The target is a rhodanese domain-containing protein from Gammaproteobacteria.

Target sequence: MFASPQPGMVILDIRHPDEILRKPLQAGMAQVRAEPFFSLQNRFKNLDQNSRYLLYCDKGVMSQLHAELLREEGFENVALYKPGG

Starting binder sequence: NPPFSGANLSLEERRRVLEEVLDYVERVLREGPDESPEEIAEEVRRRVQDPDFARIRAEVDEVAEAGLPKKLVLQALRSIIEHGLKEVEREAQ

Modelled complex:
């Protein structure tokens, strides 16, 4: 879990797309990509194996479950983003 | 499609449907029934067949097609329905 991303990390905002648009995640200069939770598994094959991703959602439950699934499938470059922490 | 456009459900009718679906999903989460992830998603889809829920139904279809573990399917379905309820509440204000 990270309160601030390290250089080269990408934040995946997995909230509902309406919430992403209504209240965009502000993470300073960090790269933030919108990857809504109901579409994320269809897009994991496009993740760069050389990048590290931080998953964000409002409560952390969906991010944790998605991160656990990714690790079980062998993609270990994933962690959680918990801003303000 | 005017002749077969579903009657637009009132905000209260939409709220009631979504609350009942949320209750179903939360009950499945709590009690852990034997149903497969595919069966759970199909039951949710059936409950939101009305045209007013077309967007929700498309999101449910994406979850059902993803091959996710049951726990993640249930959490995704819950999140979809919770968001739908937030949108109904926003329209009511």
């Amino acid at each position: 879990m990270f309160a601030s991303p390290q250089p080269g990390m990408v934040i995946l905002d997995i909230r509902h797309p309406d919430e992403i648009l209504r209240k965009p995640l502000q993470a300073g200069m960090a790269q933030v990509r919108a990857e809504p939770f109901f579409s994320l598994q269809n897009r994991f094959k496009n993740l760069d194996q050389n990048s590290r991703y931080l998953l964000y959602c409002d409560k952390g439950v969906m991010s944790q479950l998605h991160a656990e699934l990714l690790r079980e499938e062998g993609f270990e470059n994933v962690a959680l983003y918990k801003p303000g922490g | 499609n005017p002749p077969f456009s579903g009657a637009n459900l009132s905000l209260e009718e939409r709220r009631r449907v979504l609350e009942e679906v949320l209750d179903y999903v939360e009950r499945v989460l709590r009690e852990g029934p034997d149903e497969s992830p595919e069966e759970i998603a199909e039951e949710v889809r059936r409950r939101v067949q009305d045209p007013d829920f077309a967007r929700i139904r498309a999101e449910v279809d994406e979850v059902a097609e993803a091959g996710l573990p049951k726990k993640l399917v249930l959490q995704a379905l819950r999140s979809i329905i919770e968001h739908g309820l937030k949108e109904v509440e926003r329209e009511a204000q």

All structures and binding effects described here are computed predictions, not experimental findings.

## Positions 59, 72 and 87

With asparagine in place of Glu59, isoleucine in place of Leu72 and glycine in place of Glu87, predicted recognition of the target is far poorer than in the starting design, our baseline. Glu59 normally hydrogen-bonds to target His16, Leu72 rests against target Met62, Leu65 and His66, and Glu87 lies near target Asp18 and Glu19. The variant cannot be placed reliably, and no single edit can be blamed.

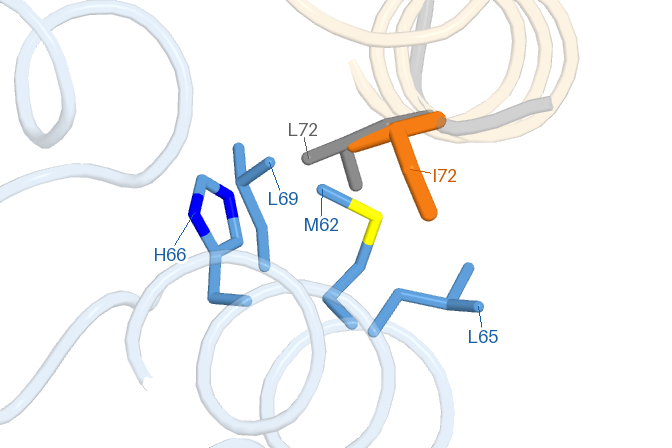
Isoleucine (orange) in place of Leu72 (gray), overlaid on the baseline pose beside target Met62, Leu65, His66 and Leu69 (blue). Only one of the repeated predictions is pictured each time, with dashes for its possible hydrogen bonds; only those that persist from model to model count as bonds in the text.

## Proline at 87

Proline in place of Glu87 is expected to weaken binding greatly. It removes a negative charge from beside target Asp18 and Glu19, but makes no stable contact, and binder Lys86 replaces Arg90 as the salt-bridge partner of Glu19. Proline lacks a backbone amide hydrogen, so it may distort the binder's fourth helix here.

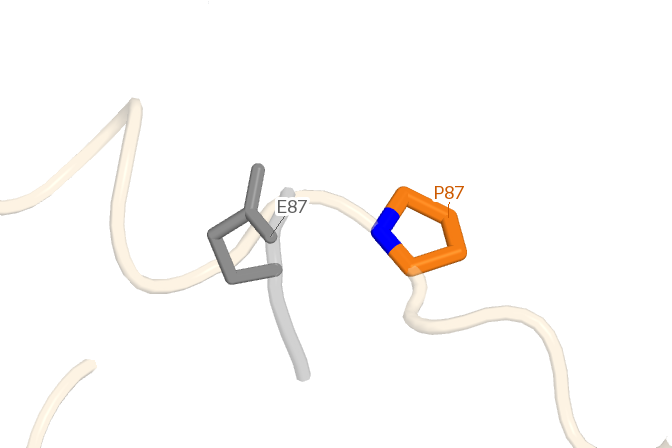
Proline in place of Glu87, with the old binder overlaid on the new pose and no target residue near enough to show.

## Arginine at 87

If arginine is engineered in place of Glu87, the target is predicted to find this binder a much looser partner. Charge repulsion gives way to a salt bridge with target Asp18, but binder His83 loses its hydrogen bonds to target His16 and Asp18. The new pair may come at the expense of a more valuable network.

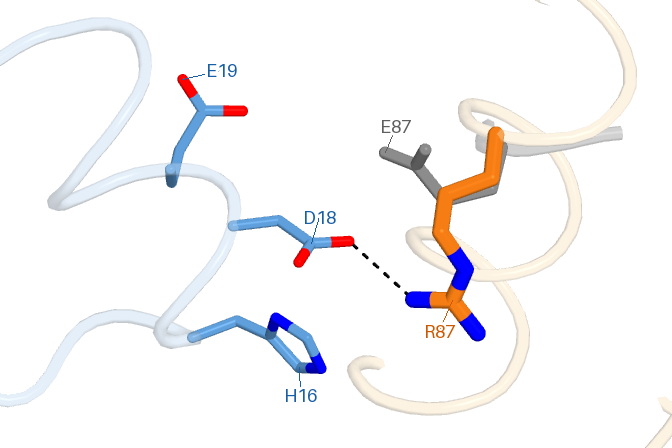
Arginine in place of Glu87, with target His16, Asp18 and Glu19.

## Arginine at 62

Let's talk about arginine in place of Glu62. It leaves predicted binding about the same, and the baseline stands. Both side chains lean from the third helix against target Phe38, suggesting that their carbon stems matter more than their charges.

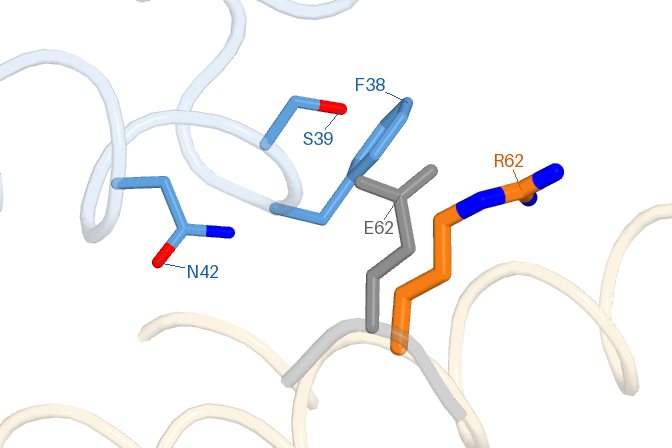
Arginine in place of Glu62, with target Phe38, Ser39 and Asn42.

## Methionine at 90

In the variant with methionine in place of Arg90, modelled recognition is poorer than in the baseline. Arg90, in the fourth helix, forms a salt bridge with target Glu19 and lies along target Arg22 despite their shared charge. Neutral methionine only grazes Arg22. Binder Lys86 takes up the bridge to Glu19, apparently without making up the loss.

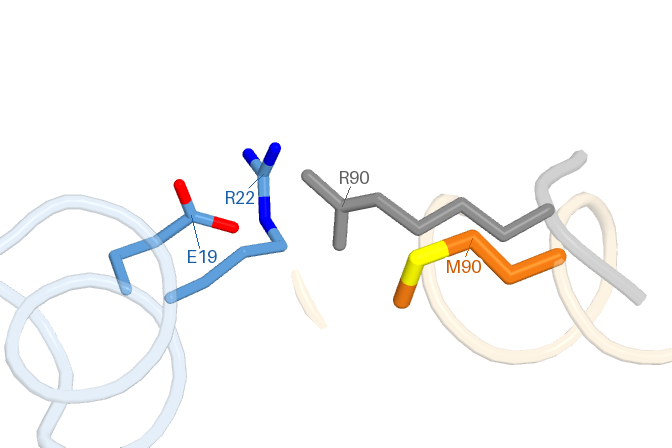
Methionine in place of Arg90, with target Glu19 and Arg22.

## Positions 59, 66 and 87

Serine in place of Glu59, methionine in place of Ala66 and arginine in place of Glu87 are together expected to weaken binding sharply. No dependable pose emerges. Serine may be too short to reach target His16, and Ala66 only skims target Gln41, but the arginine is already damaging alone, so the other edits cannot be judged.

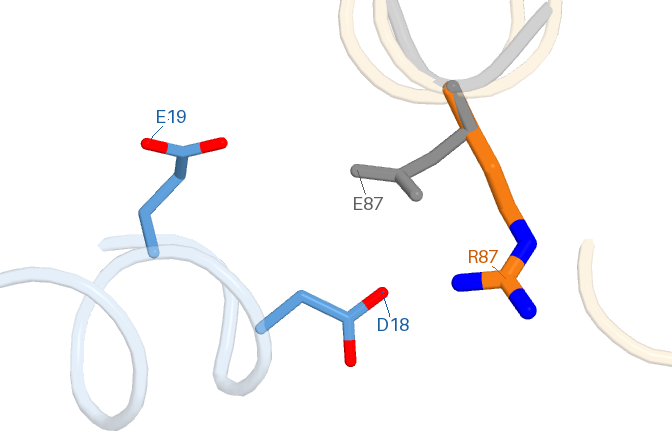
Arginine in place of Glu87, with the variant overlaid on the baseline pose near target Asp18 and Glu19.

## Tyrosine at 72

Put tyrosine in place of Leu72, and the target is predicted to find a tighter partner. From early in the fourth helix, tyrosine keeps leucine's contacts with target Met62, Leu65 and His66, reaches target Leu40, and hydrogen-bonds to His66 and the backbone of target Phe37. A broad ring with a polar tip seems to suit this partly polar surface. The variant becomes the baseline.

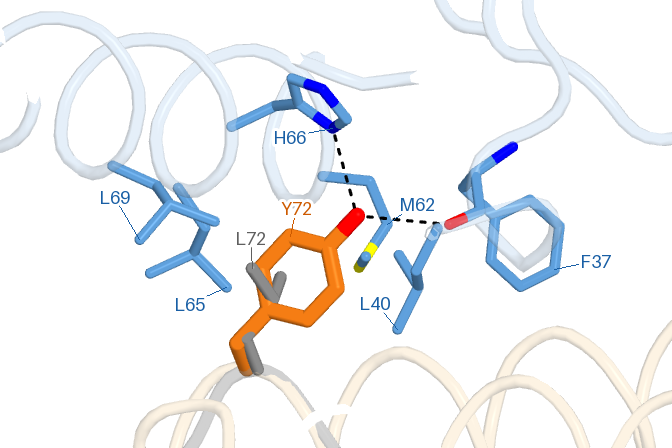
Tyrosine in place of Leu72, with target Phe37, Leu40, Met62, Leu65, His66 and Leu69.

## Glutamate at 49

Consider glutamate in place of Gln49. It makes little difference to computed binding and is not kept. Neither side chain at this binder loop position holds a contact with the target, so the added charge has no evident partner.

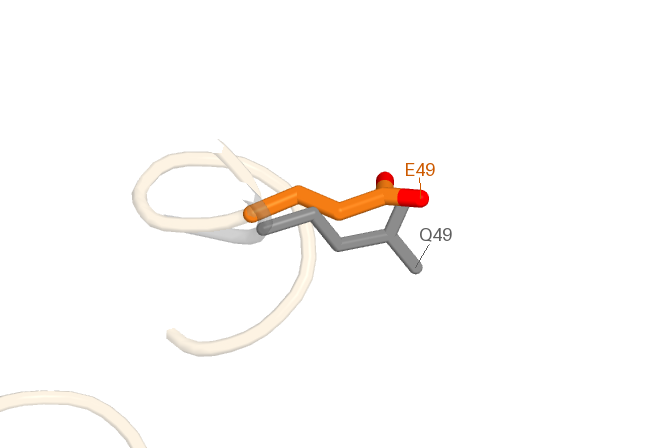
Glutamate in place of Gln49, with no target residue near enough to show.

## Isoleucine at 76

With isoleucine in place of Ala76, predicted recognition improves over the baseline. Alanine, a helical turn beyond Tyr72, touches only target Phe37, whereas isoleucine also reaches target Phe38 and His66, probably filling spare room among the rings. Binder Tyr72 shifts, trading its hydrogen bond to the Phe37 backbone for one to target Glu72. The new baseline carries both Tyr72 and Ile76.

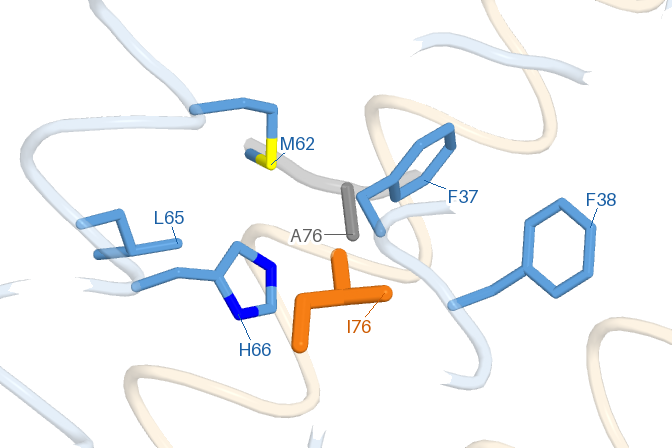
Isoleucine in place of Ala76, with target Phe37, Phe38, Met62, Leu65 and His66.

## Positions 63, 66 and 90

Leucine in place of Val63, glutamate in place of Ala66 and glutamine in place of Arg90 are expected to weaken binding severely. Leucine, though larger than valine, keeps only a glancing contact with target Phe38. Glutamate loses alanine's light touch on target Gln41 and Asn42, and glutamine gives up the salt bridge to target Glu19. That last loss echoes methionine at 90, though any of these edits could contribute.

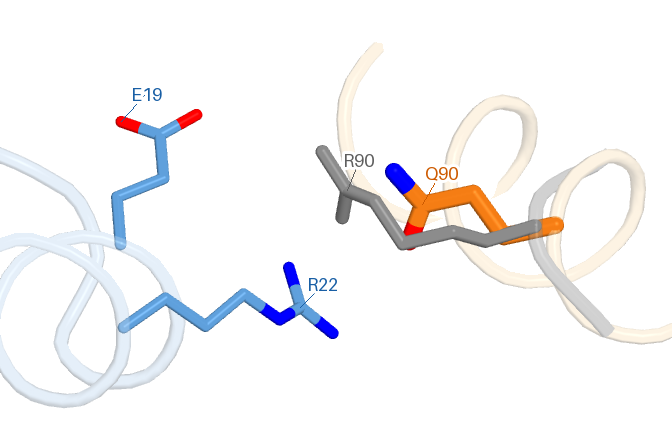
Glutamine in place of Arg90, with target Glu19 and Arg22.

## Leucine at 83

If leucine is engineered in place of His83, the target should, by prediction, find a far looser partner. Histidine, in the fourth helix, hydrogen-bonds to target His16 and Asp18 and nestles against Glu19. Leucine cannot make such bonds and instead meets target Phe37, while binder Ile76 loses contact with target Phe38. Hydrophobic contact seems a poor substitute for the polar network.

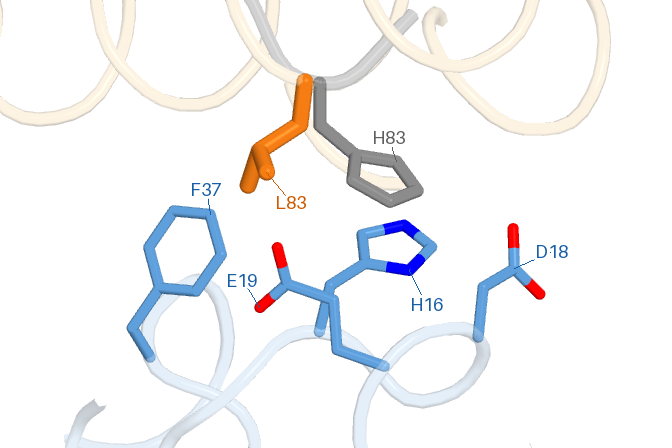
Leucine in place of His83, with target His16, Asp18, Glu19 and Phe37.

## Positions 54, 75 and 79

Let's take glutamate in place of Ala54, phenylalanine in place of Gln75 and threonine in place of Ser79. Together they badly hurt predicted binding, leaving the pose uncertain. In the baseline, Ala54 makes no lasting contact, Gln75 meets target Leu65, and Ser79 meets target Phe37 and Met62. A bulky ring or branched threonine might crowd this surface, but the contacts cannot settle the cause.

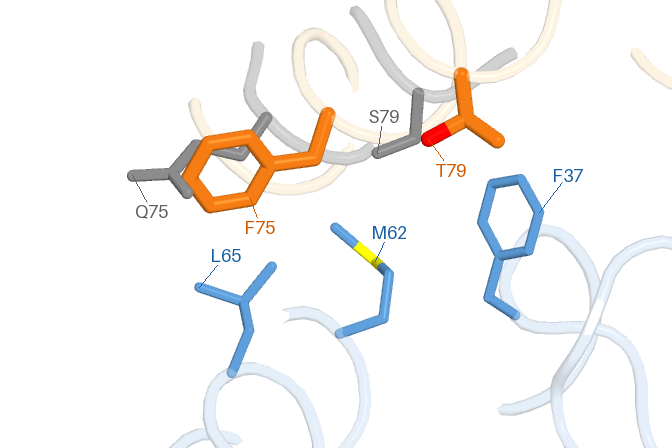
Threonine in place of Ser79 and phenylalanine in place of Gln75, overlaid on the baseline pose with target Phe37, Met62 and Leu65.

## Glutamate at 75

In the variant with glutamate in place of Gln75, modelled recognition is about equal to that of the baseline, which stays. These similarly shaped side chains both lie against target Leu65, a contact that appears indifferent to the added charge.

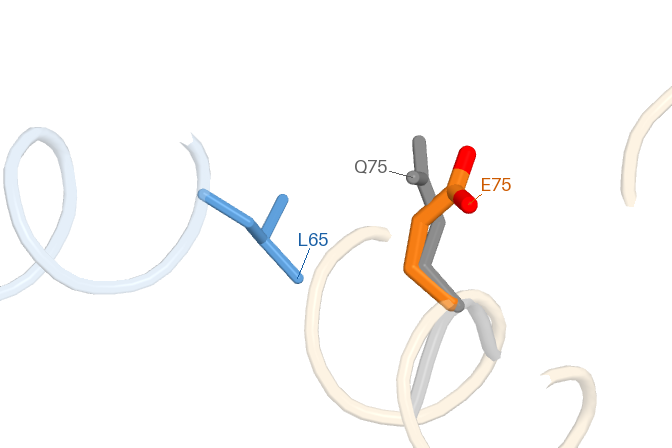
Glutamate in place of Gln75, with target Leu65.

## Positions 59, 63 and 72

Lysine in place of Glu59, alanine in place of Val63 and phenylalanine in place of Tyr72 are expected to weaken binding greatly. With no trustworthy pose, only the old contacts offer clues. Lysine reverses the charge beside target His16, alanine offers target Phe38 less surface, and phenylalanine lacks the hydroxyl that bonds to target Glu72. Their effects cannot be separated.

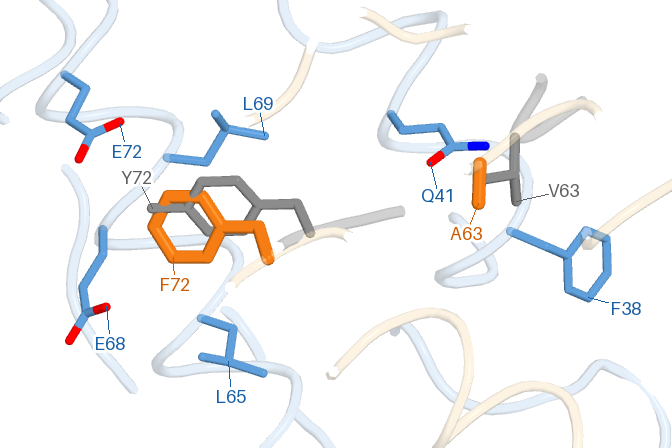
Phenylalanine in place of Tyr72 and alanine in place of Val63, with target Phe38, Gln41, Leu65, Glu68, Leu69 and Glu72.

## Glutamine at 59

Build in glutamine in place of Glu59, and the target is predicted to find a much looser partner. From the third helix, glutamine still hydrogen-bonds to target His16 and touches target Phe38, though it fits less closely against His16. So small a change in contacts hardly explains the drop. The negative charge may matter, which would fit the poor showing of the variants with asparagine, serine or lysine here.

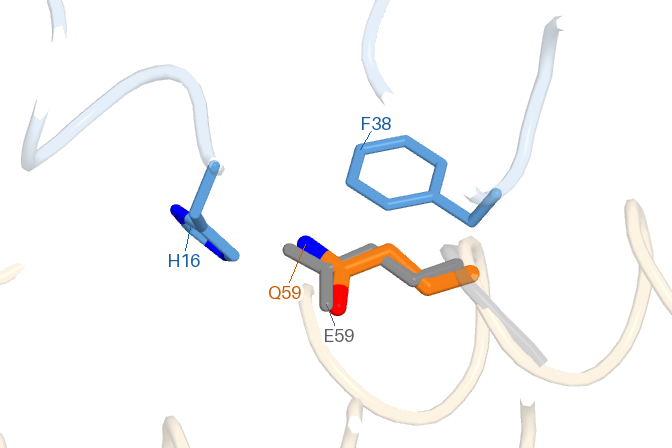
Glutamine in place of Glu59, with target His16 and Phe38.

## Positions 71, 75 and 79

Now consider arginine in place of Lys71, glutamate in place of Gln75 and glutamate in place of Ser79, all in the fourth helix. The combination helps predicted binding and becomes the baseline. Where lysine only brushes target Glu72, arginine forms a salt bridge with target Glu68. Glu75 keeps the contact with target Leu65, and Glu79 keeps those with target Phe37 and Met62. The bridge is a plausible source of the gain, and Glu75 alone changes little, but neither Arg71 nor Glu79 is tested separately.

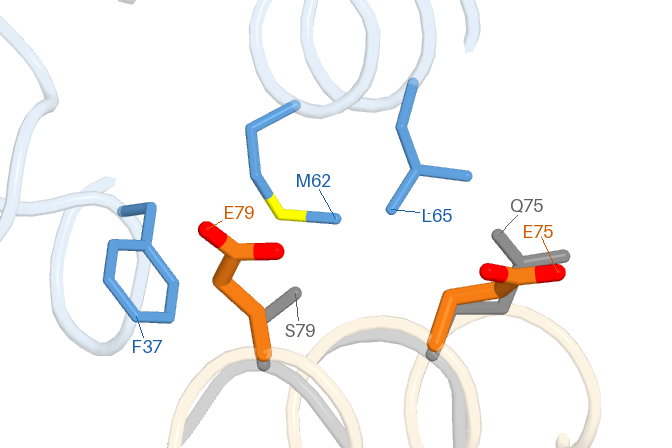
Glutamate in place of both Ser79 and Gln75, with target Phe37, Met62 and Leu65.

## Alanine at 75

With alanine in place of Glu75, computed recognition is roughly equal to that of the baseline, so glutamate stays. Even a methyl group reaches target Leu65, suggesting that the outer part of this side chain adds little.

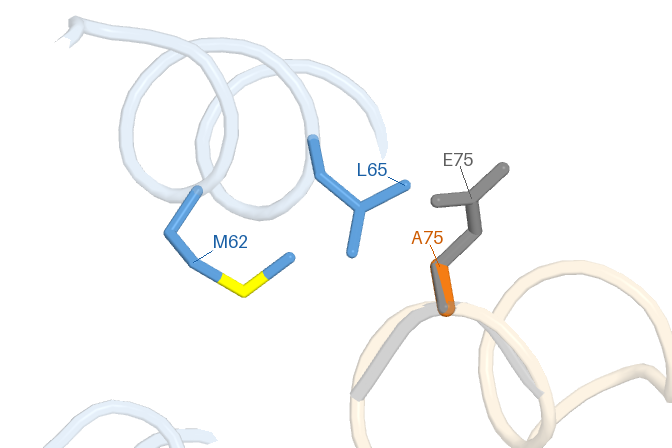
Alanine in place of Glu75, with target Met62 and Leu65.

## What this target wants

The best design carries Arg71, Tyr72, Glu75, Ile76 and Glu79. It has a confidently modelled interface and is predicted to bind far better than the starting design.

Final binder sequence: NPPFSGANLSLEERRRVLEEVLDYVERVLREGPDESPEEIAEEVRRRVQDPDFARIRAEVDEVAEAGLPKRYVLEILREIIEHGLKEVEREAQ

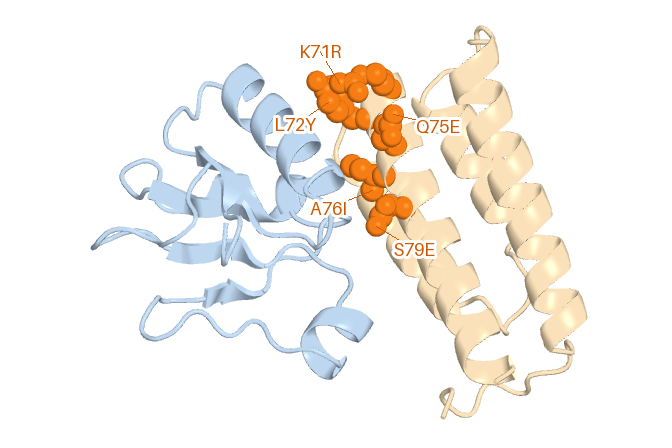
The final complex, with the target in pale blue, the binder in pale orange and the changed side chains as orange spheres.

The predictions favor covering target Phe37 and Phe38 with hydrophobic side chains: isoleucine at binder position 76, alongside the original Val63 and Ile80. At 72 they favor tyrosine, which ends up against target Leu65 and Leu69 while hydrogen-bonding to target Glu72. Arginine at 71, facing target Glu68, and glutamate at 79 are supported only as part of a combination.

Around target His16, Asp18 and Glu19, the predictions favor the original polar residues: Glu59, the hydrogen-bonding His83 and the salt-bridging Arg90. Binder Arg55 also pairs with Asp18, though it is never varied. Binder Glu87 is worth keeping despite its acidic neighbors, and in the final model it forms a salt bridge with target Arg22. Positions 49, 62 and 75 tolerate the single edits tried.

The edits to avoid, on these predictions, are removing the charge at 59 or 90, making 83 hydrophobic, and putting proline or arginine at 87.